Interviewer: What is the target?

Designer: Bacterial bL9, a protein of the large ribosomal subunit. The site combines a helix, neighbouring strands and loops.

Interviewer: The binder is a nanobody, and both chains are numbered sequentially.

Target: MRVILLQDIKGLGKKFDVKEVKSGYARNFLLPKNLAKIATEKSIKEIERQKTIVRKRIENLKEAREAIAEKLKEKEFHFYVEVGEHQEVFGSITKDDVKRAIKDFITFLPPDLEKEILKKIKIDSNRTLKTLGEHLVEVNLGEGLEFQIKAILNQKALNNG

Starting binder: QVQLVESGGGLVQPGGSLRLSCAASGFTLSDYDMGWFRQDPGKEREFVAALLGSDGSTAYADSVKGRFTISRDNAKNTLYLQMNNPKPEDTAVYYCARFVSLSGRPWNFAVAYWGQGTQVTVSS

Modelled complex:
Amino acid sequence: MRVILLQDIKGLGKKFDVKEVKSGYARNFLLPKNLAKIATEKSIKEIERQKTIVRKRIENLKEAREAIAEKLKEKEFHFYVEVGEHQEVFGSITKDDVKRAIKDFITFLPPDLEKEILKKIKIDSNRTLKTLGEHLVEVNLGEGLEFQIKAILNQKALNNG
Amino acid sequence: QVQLVESGGGLVQPGGSLRLSCAASGFTLSDYDMGWFRQDPGKEREFVAALLGSDGSTAYADSVKGRFTISRDNAKNTLYLQMNNPKPEDTAVYYCARFVSLSGRPWNFAVAYWGQGTQVTVSS
């Protein structure tokens, strides 16, 4: 009996695979639990259509991530901060501050793609930025797309507020 | 399409006055923290003044305090820098900037966008 898997099943296959299985296994386990459905010409064509839609979305997201990375590479993100007597940055620049600067910069994408990509953005979480000068910050946009951006901490010469 | 366009620069005599304008488009200026920077050739940009979008609070570099005033006109979506009693050391290219608010410290800024700049020259 040929079935289309509706999810990844360990030892059998991945979601949307067409597999030949014993009829008892299909009828008593896979089909009743909605783990698979019967492979017919109609159901196979529908699954291929769904695969095409998913593939195009993955390609669109990949292109959007690459466009973001290209605009962010080598961009200098300037932070203007107060410092203490030992030139330590008051409050330090956190990964969330860096995310906020990136988010404010990349308003050029369609909102649905922007939201999806920013949801998965990761900044090197091991350090806050506590010293004046240049810092290279690792950015991960998901799907293995990693690169560095420059965060530059500048002392501002401001004394009131 | 965020754009910041500075204007109003030029030649001014010491003791005179000049008002710089920064027309903003693509966003509502009063929703953001804004500021002015200046730069001499071959040097880094220097902070001049800031205006917080949330409450209108201002801050100034010591070198311009009491002489320069930052303000805005929300109806025109325009930021201003009023330069009173300019000195030769105020000669620079002046840049309008839109800031990104940082956590925990309202006077710490990241600059998201810069204008193209306007030259101010104070004759000696």

How do they meet?

Designer: Mostly through the binder's CDR3, whose backbone bonds to target strand residues His78 and Tyr80 while its side chains reach helix residues Asp97 and Asp104. All structures and binding effects here are computed, not measured.

Interviewer: Each round alters the template, the best binder so far. What does p.Phe109Lys do?

Designer: Predicted affinity decreases. Binder Phe109 shares a backbone hydrogen bond with target Tyr80 and rests against target Lys156. Lysine gives no reliable pose, perhaps because it puts two positive charges together.

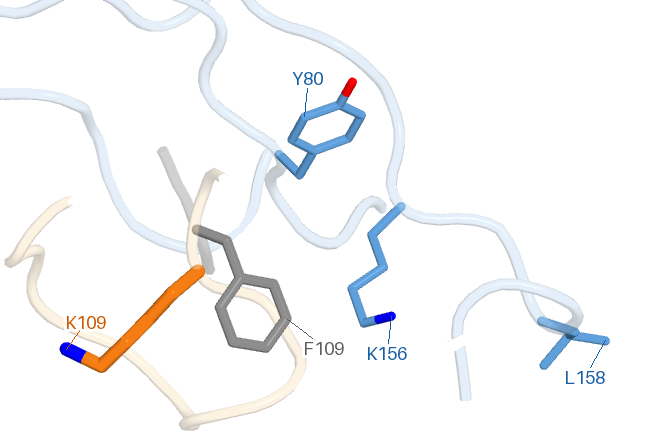
Position of p.Phe109Lys near target Tyr80 and Lys156, with the old side chain gray, the new orange and target residues blue. Dashes in these pictures mark polar contacts in a single prediction; the text counts only contacts that most of the models share.

Interviewer: And p.Phe109Val?

Designer: This is expected to be a stronger binder, and becomes the template. Valine keeps the backbone bond and packs against target Tyr80 instead of Lys156. Its branched shape favors strands, which may help. Nearby, binder Ala112 and Tyr113 gain packing against target Phe105.

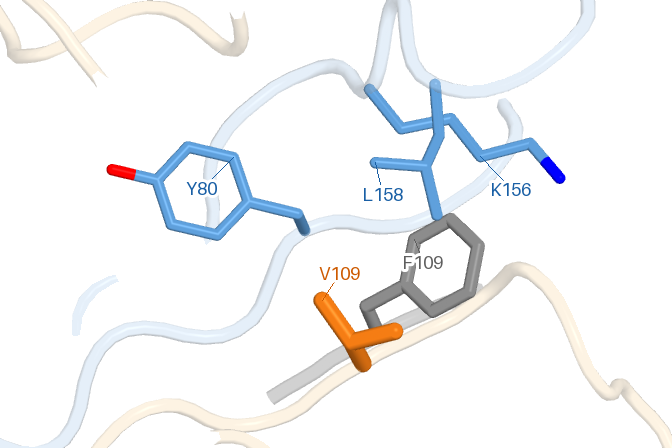
Replacement p.Phe109Val beside target Tyr80 and Lys156.

Interviewer: What about p.Val111Tyr?

Designer: Predicted affinity decreases sharply. Binder Val111 bonds to target His78, backbone to backbone, and touches Tyr80. Tyrosine yields no dependable pose, probably for lack of room.

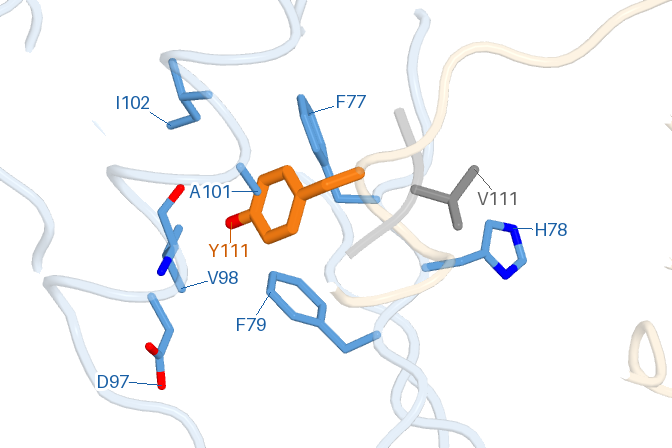
Replacement p.Val111Tyr, overlaid on the template's pose, near target His78 and Phe79.

Interviewer: How does p.Ser101Pro/p.Ala110Pro fare?

Designer: It is expected to be a much weaker binder, with no trustworthy pose. In the template, Ser101 makes a backbone bond to target Arg100, and Ala110 lies against target Phe79. Proline restricts the backbone and lacks an amide hydrogen, so either replacement could disrupt the loop.

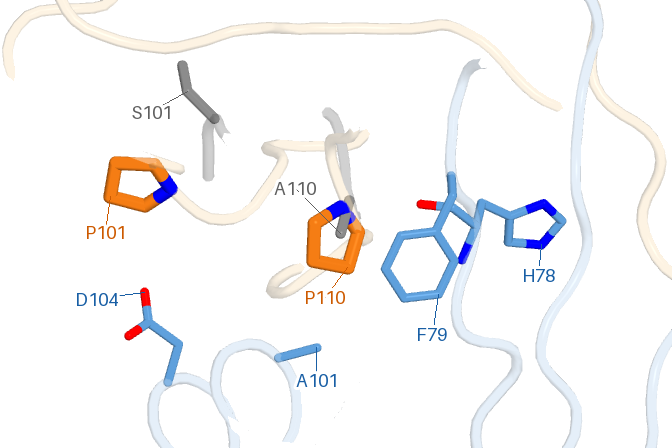
Replacements p.Ser101Pro/p.Ala110Pro near target Phe79 and Asp104.

Interviewer: And p.Ala50Ser/p.Val109Thr?

Designer: A large decrease in predicted affinity follows, and the pose becomes uncertain. Binder Ala50, in CDR2, only grazes target Leu158, while Val109 packs against target Tyr80. Both replacements add a hydroxyl beside hydrophobic groups, but their effects can't be separated.

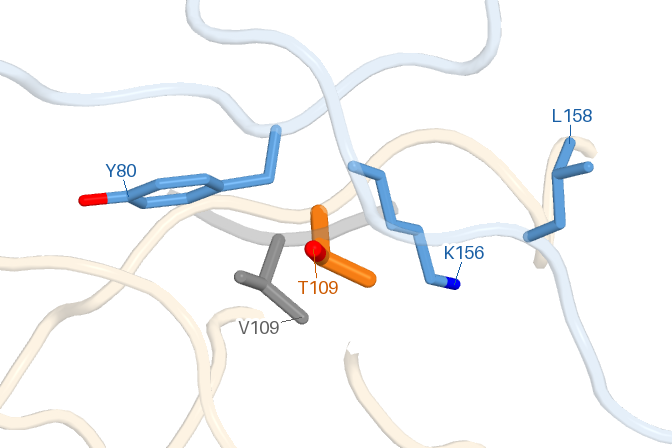
Replacement p.Val109Thr near target Tyr80 and Lys156.

Interviewer: What happens with p.Ser103Asp?

Designer: Predicted affinity decreases steeply. Binder Ser103 lightly brushes target Asp97 and Arg100. Aspartate leaves no convincing pose, plausibly because Asp97 repels it.

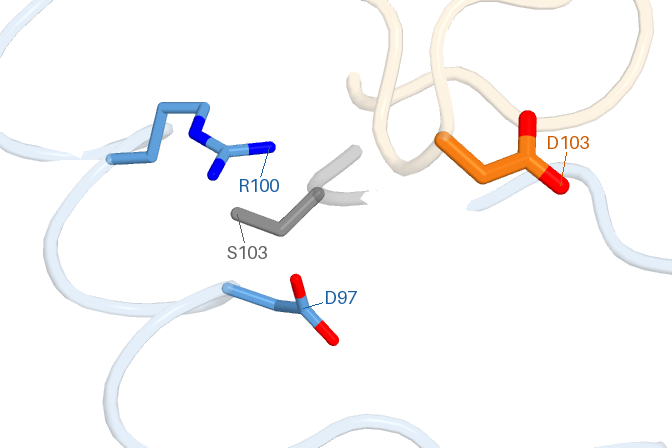
Replacement p.Ser103Asp beside target Asp97 and Arg100.

Interviewer: What of p.Ser101Glu/p.Arg105Phe?

Designer: Predicted affinity increases, and both carry forward. Binder Glu101 keeps serine's backbone bond to target Arg100, whose charge may suit it. Binder Arg105 only skims target Phe90, and its phenylalanine successor has no consistent contact. The pose shifts: framework Glu46 and Phe47 engage target Leu158 and Lys156, while binder Arg98 loses its bonds to target Asp104 and Thr107. Neither replacement can take sole credit.

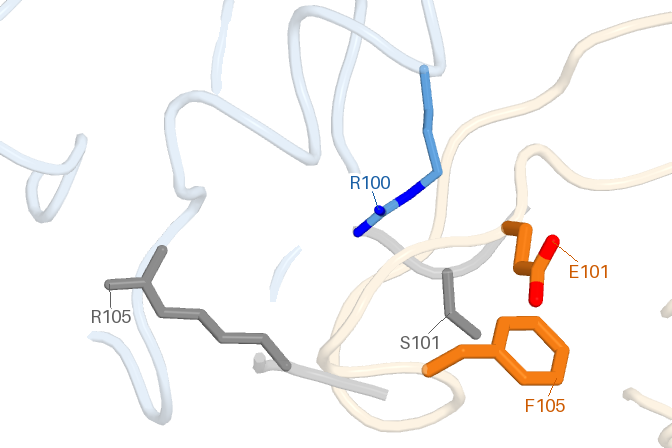
Replacements p.Ser101Glu/p.Arg105Phe with target Arg100, the previous binder overlaid on the new pose.

Interviewer: And p.Val100Tyr/p.Val109Thr?

Designer: The variant is expected to be a far weaker binder and has no settled pose. Binder Val100 nestles against target Arg100, Ala101 and Asp104, where tyrosine may be too bulky. Threonine again makes the contact with target Tyr80 more polar, though it isn't tested alone.

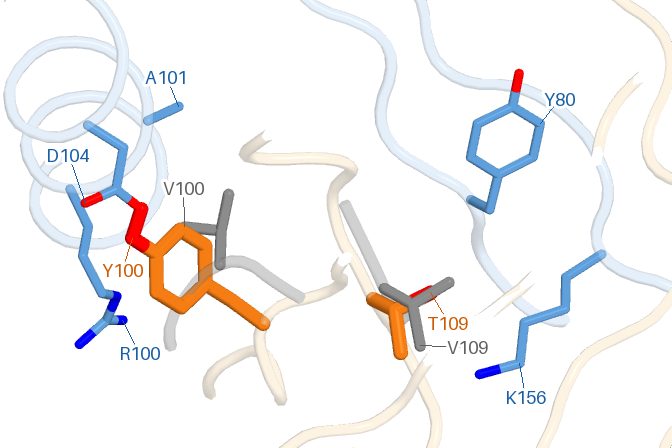
Replacements p.Val100Tyr/p.Val109Thr near target Tyr80, Arg100 and Asp104.

Interviewer: What does p.Leu102Thr bring?

Designer: Predicted affinity decreases greatly. Binder Leu102 touches target Phe79 and Asp97, whereas threonine keeps only Asp97. A shorter, polar side chain seems to serve this hydrophobic spot poorly, even though binder Arg98 regains its salt bridge to target Asp104.

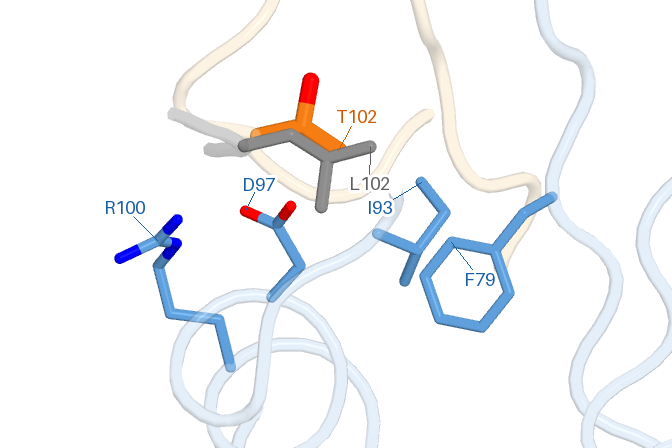
Replacement p.Leu102Thr near target Phe79 and Asp97.

Interviewer: How about p.Ser103Pro/p.Asn108Ile?

Designer: That pair is expected to make a much weaker binder, and no clear pose emerges. In this template, Ser103 bonds to target Asp97 through both backbone and side chain, and proline can donate neither bond. Isoleucine also removes the amide of binder Asn108, which sits against target Val81 and Ile93. Either could be responsible.

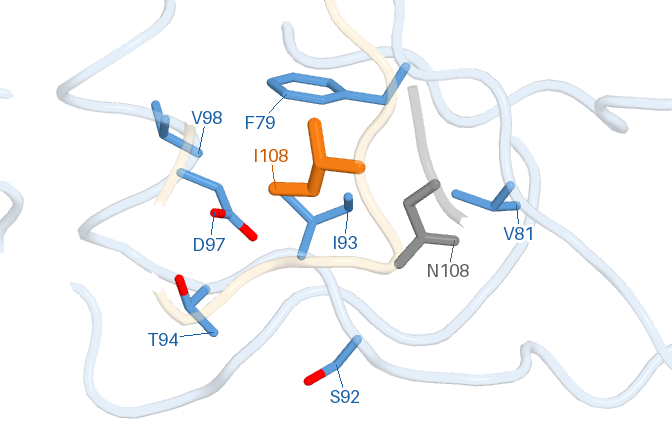
Replacement p.Asn108Ile, overlaid on the template's pose, near target Val81 and Ile93.

Interviewer: And p.Glu101Asp/p.Pro106Lys?

Designer: Predicted affinity decreases substantially, and the placement is unreliable. The binder's backbone bonds to target Arg100 at Glu101 and to target Lys156 at Pro106. Losing proline may loosen the loop, but the shorter acid could matter too.

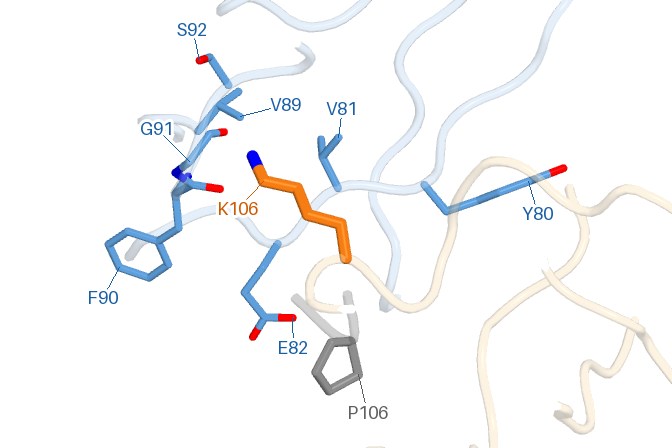
Replacement p.Pro106Lys, overlaid on the template's pose, near target Glu82 and Phe90.

Interviewer: What comes of p.Asn108Asp?

Designer: Here predicted affinity decreases heavily, without a credible pose. Aspartate resembles asparagine in shape, but would probably bury a charge against target Val81 and Ile93, close to acidic Asp97.

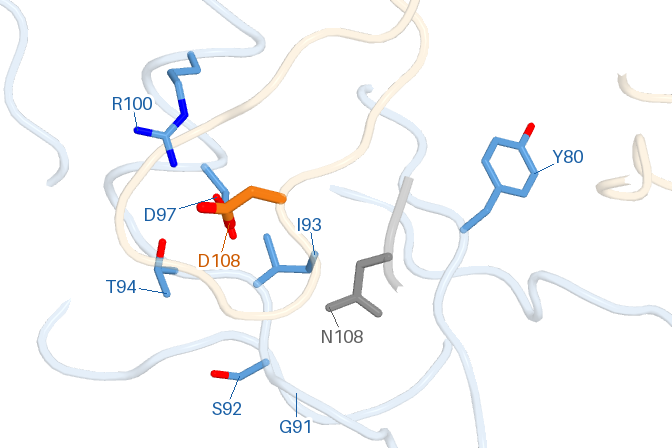
Replacement p.Asn108Asp, overlaid on the template's pose, near target Ile93 and Asp97.

Interviewer: And p.Ala112Val?

Designer: It is expected to be a stronger binder, and is the new template. Alanine touches target Asp104; valine also reaches target Phe105 and gains a backbone bond to Lys75. The extra hydrophobic bulk may seat the loop better against the helix. Binder Arg98 recovers its bonds to target Asp104 and Thr107, although binder Trp107 loses one to target Glu82.

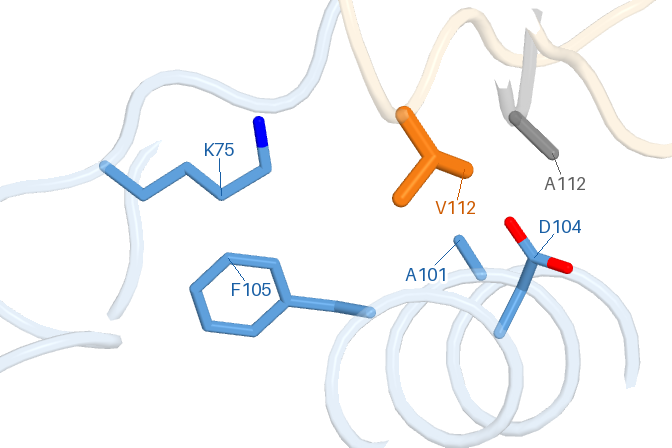
Replacement p.Ala112Val beside target Lys75, Asp104 and Phe105.

Interviewer: How does p.Leu102Val compare?

Designer: Predicted affinity decreases. Valine retains leucine's contacts with target Phe79 and Asp97 and adds Ile93, so the contacts don't explain it. Together with the threonine result, it suggests that leucine's length or shape fits better.

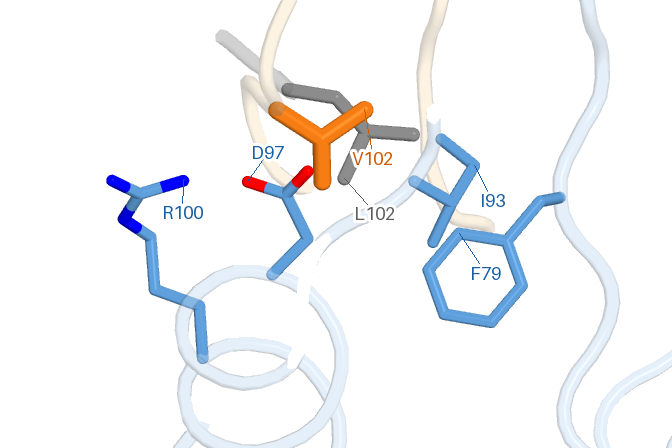
Replacement p.Leu102Val near target Phe79, Ile93 and Asp97.

Interviewer: What about p.Asn108Arg?

Designer: A far weaker binder is expected. Binder Asn108 now bonds to the backbone of target Glu82 and Phe90. Arginine stays against target Val81 but trades those bonds for one to Ser92 and a salt bridge to Asp97. Binder Ser103 loses its backbone bond to Asp97, and binder Phe47 leaves target Lys156. The new bridge apparently can't offset these losses.

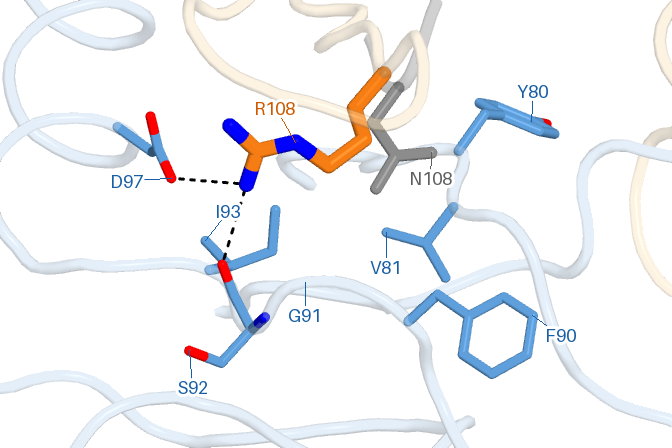
Replacement p.Asn108Arg near target Phe90, Ser92 and Asp97.

Interviewer: And together, p.Ser103Asp/p.Asn108Arg?

Designer: Predicted affinity decreases markedly. Binder Asp103 forms a salt bridge with target Arg100, and binder Arg108 one with target Asp97. But serine's bonds to Asp97 and asparagine's to target Glu82 and Phe90 disappear, along with framework contacts. The neutral hydrogen bonds seem to fit better than the charge pairs.

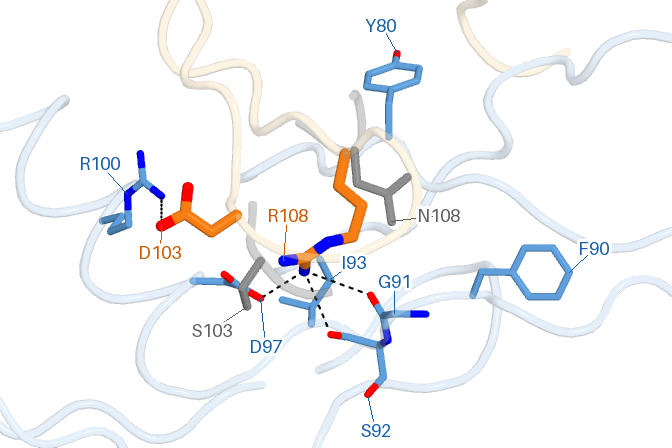
Replacements p.Ser103Asp/p.Asn108Arg near target Asp97 and Arg100.

Interviewer: What does p.Phe105Trp do?

Designer: This is expected to be a much weaker binder. In the current template, Phe105 rests against target Glu82 and Phe90. Tryptophan bonds to Glu82 and packs against Phe90 and Gly91, yet binder Glu46 and Phe47 lose hold of target Leu158 and Lys156. The larger ring may push the framework away.

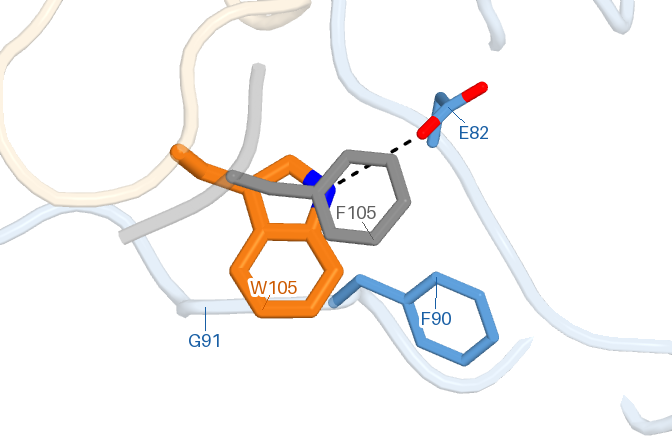
Replacement p.Phe105Trp beside target Glu82, Phe90 and Gly91.

Interviewer: Which design is best overall?

Designer: The one carrying p.Ser101Glu/p.Arg105Phe/p.Phe109Val/p.Ala112Val. It is expected to be a much stronger binder than the starting nanobody, with a confidently modelled interface.

Its sequence is: QVQLVESGGGLVQPGGSLRLSCAASGFTLSDYDMGWFRQDPGKEREFVAALLGSDGSTAYADSVKGRFTISRDNAKNTLYLQMNNPKPEDTAVYYCARFVELSGFPWNVAVVYWGQGTQVTVSS

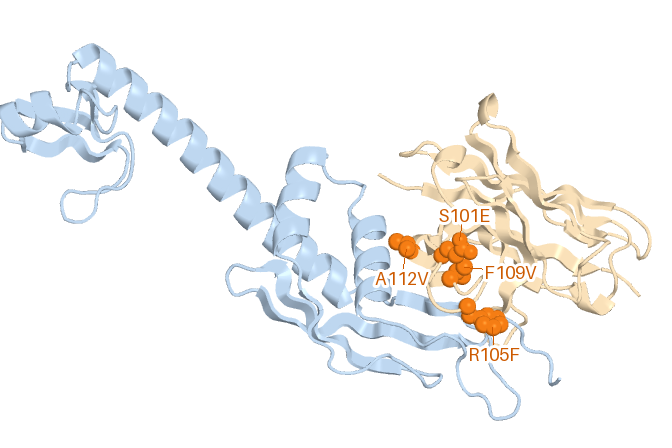
The final complex, with the target pale blue, the binder pale orange and the replaced side chains as orange spheres.

Interviewer: So what does this target want?

Designer: The predictions favor a CDR3 that pairs with target His78 and Tyr80 through compact valines at binder positions 111 and 109. Binder Val100 and Val112 cover the helix, Leu102 meets target Phe79, and Arg98 pairs with target Asp104. Small, neutral hydrogen bonders suit binder positions 103 and 108: serine for target Asp97, asparagine for the backbone of target Glu82 and Phe90. Binder Glu101 and Phe105 are favored as a pair, with the framework touching target Tyr80, Lys156 and Leu158.

The predictions argue against charges at binder positions 103, 108 and 109, larger rings at 105 and 111, and shortening Leu102. Adding prolines to CDR3 is doubtful too, though only tested in combinations. A new salt bridge appears to be a poor trade when it displaces existing contacts.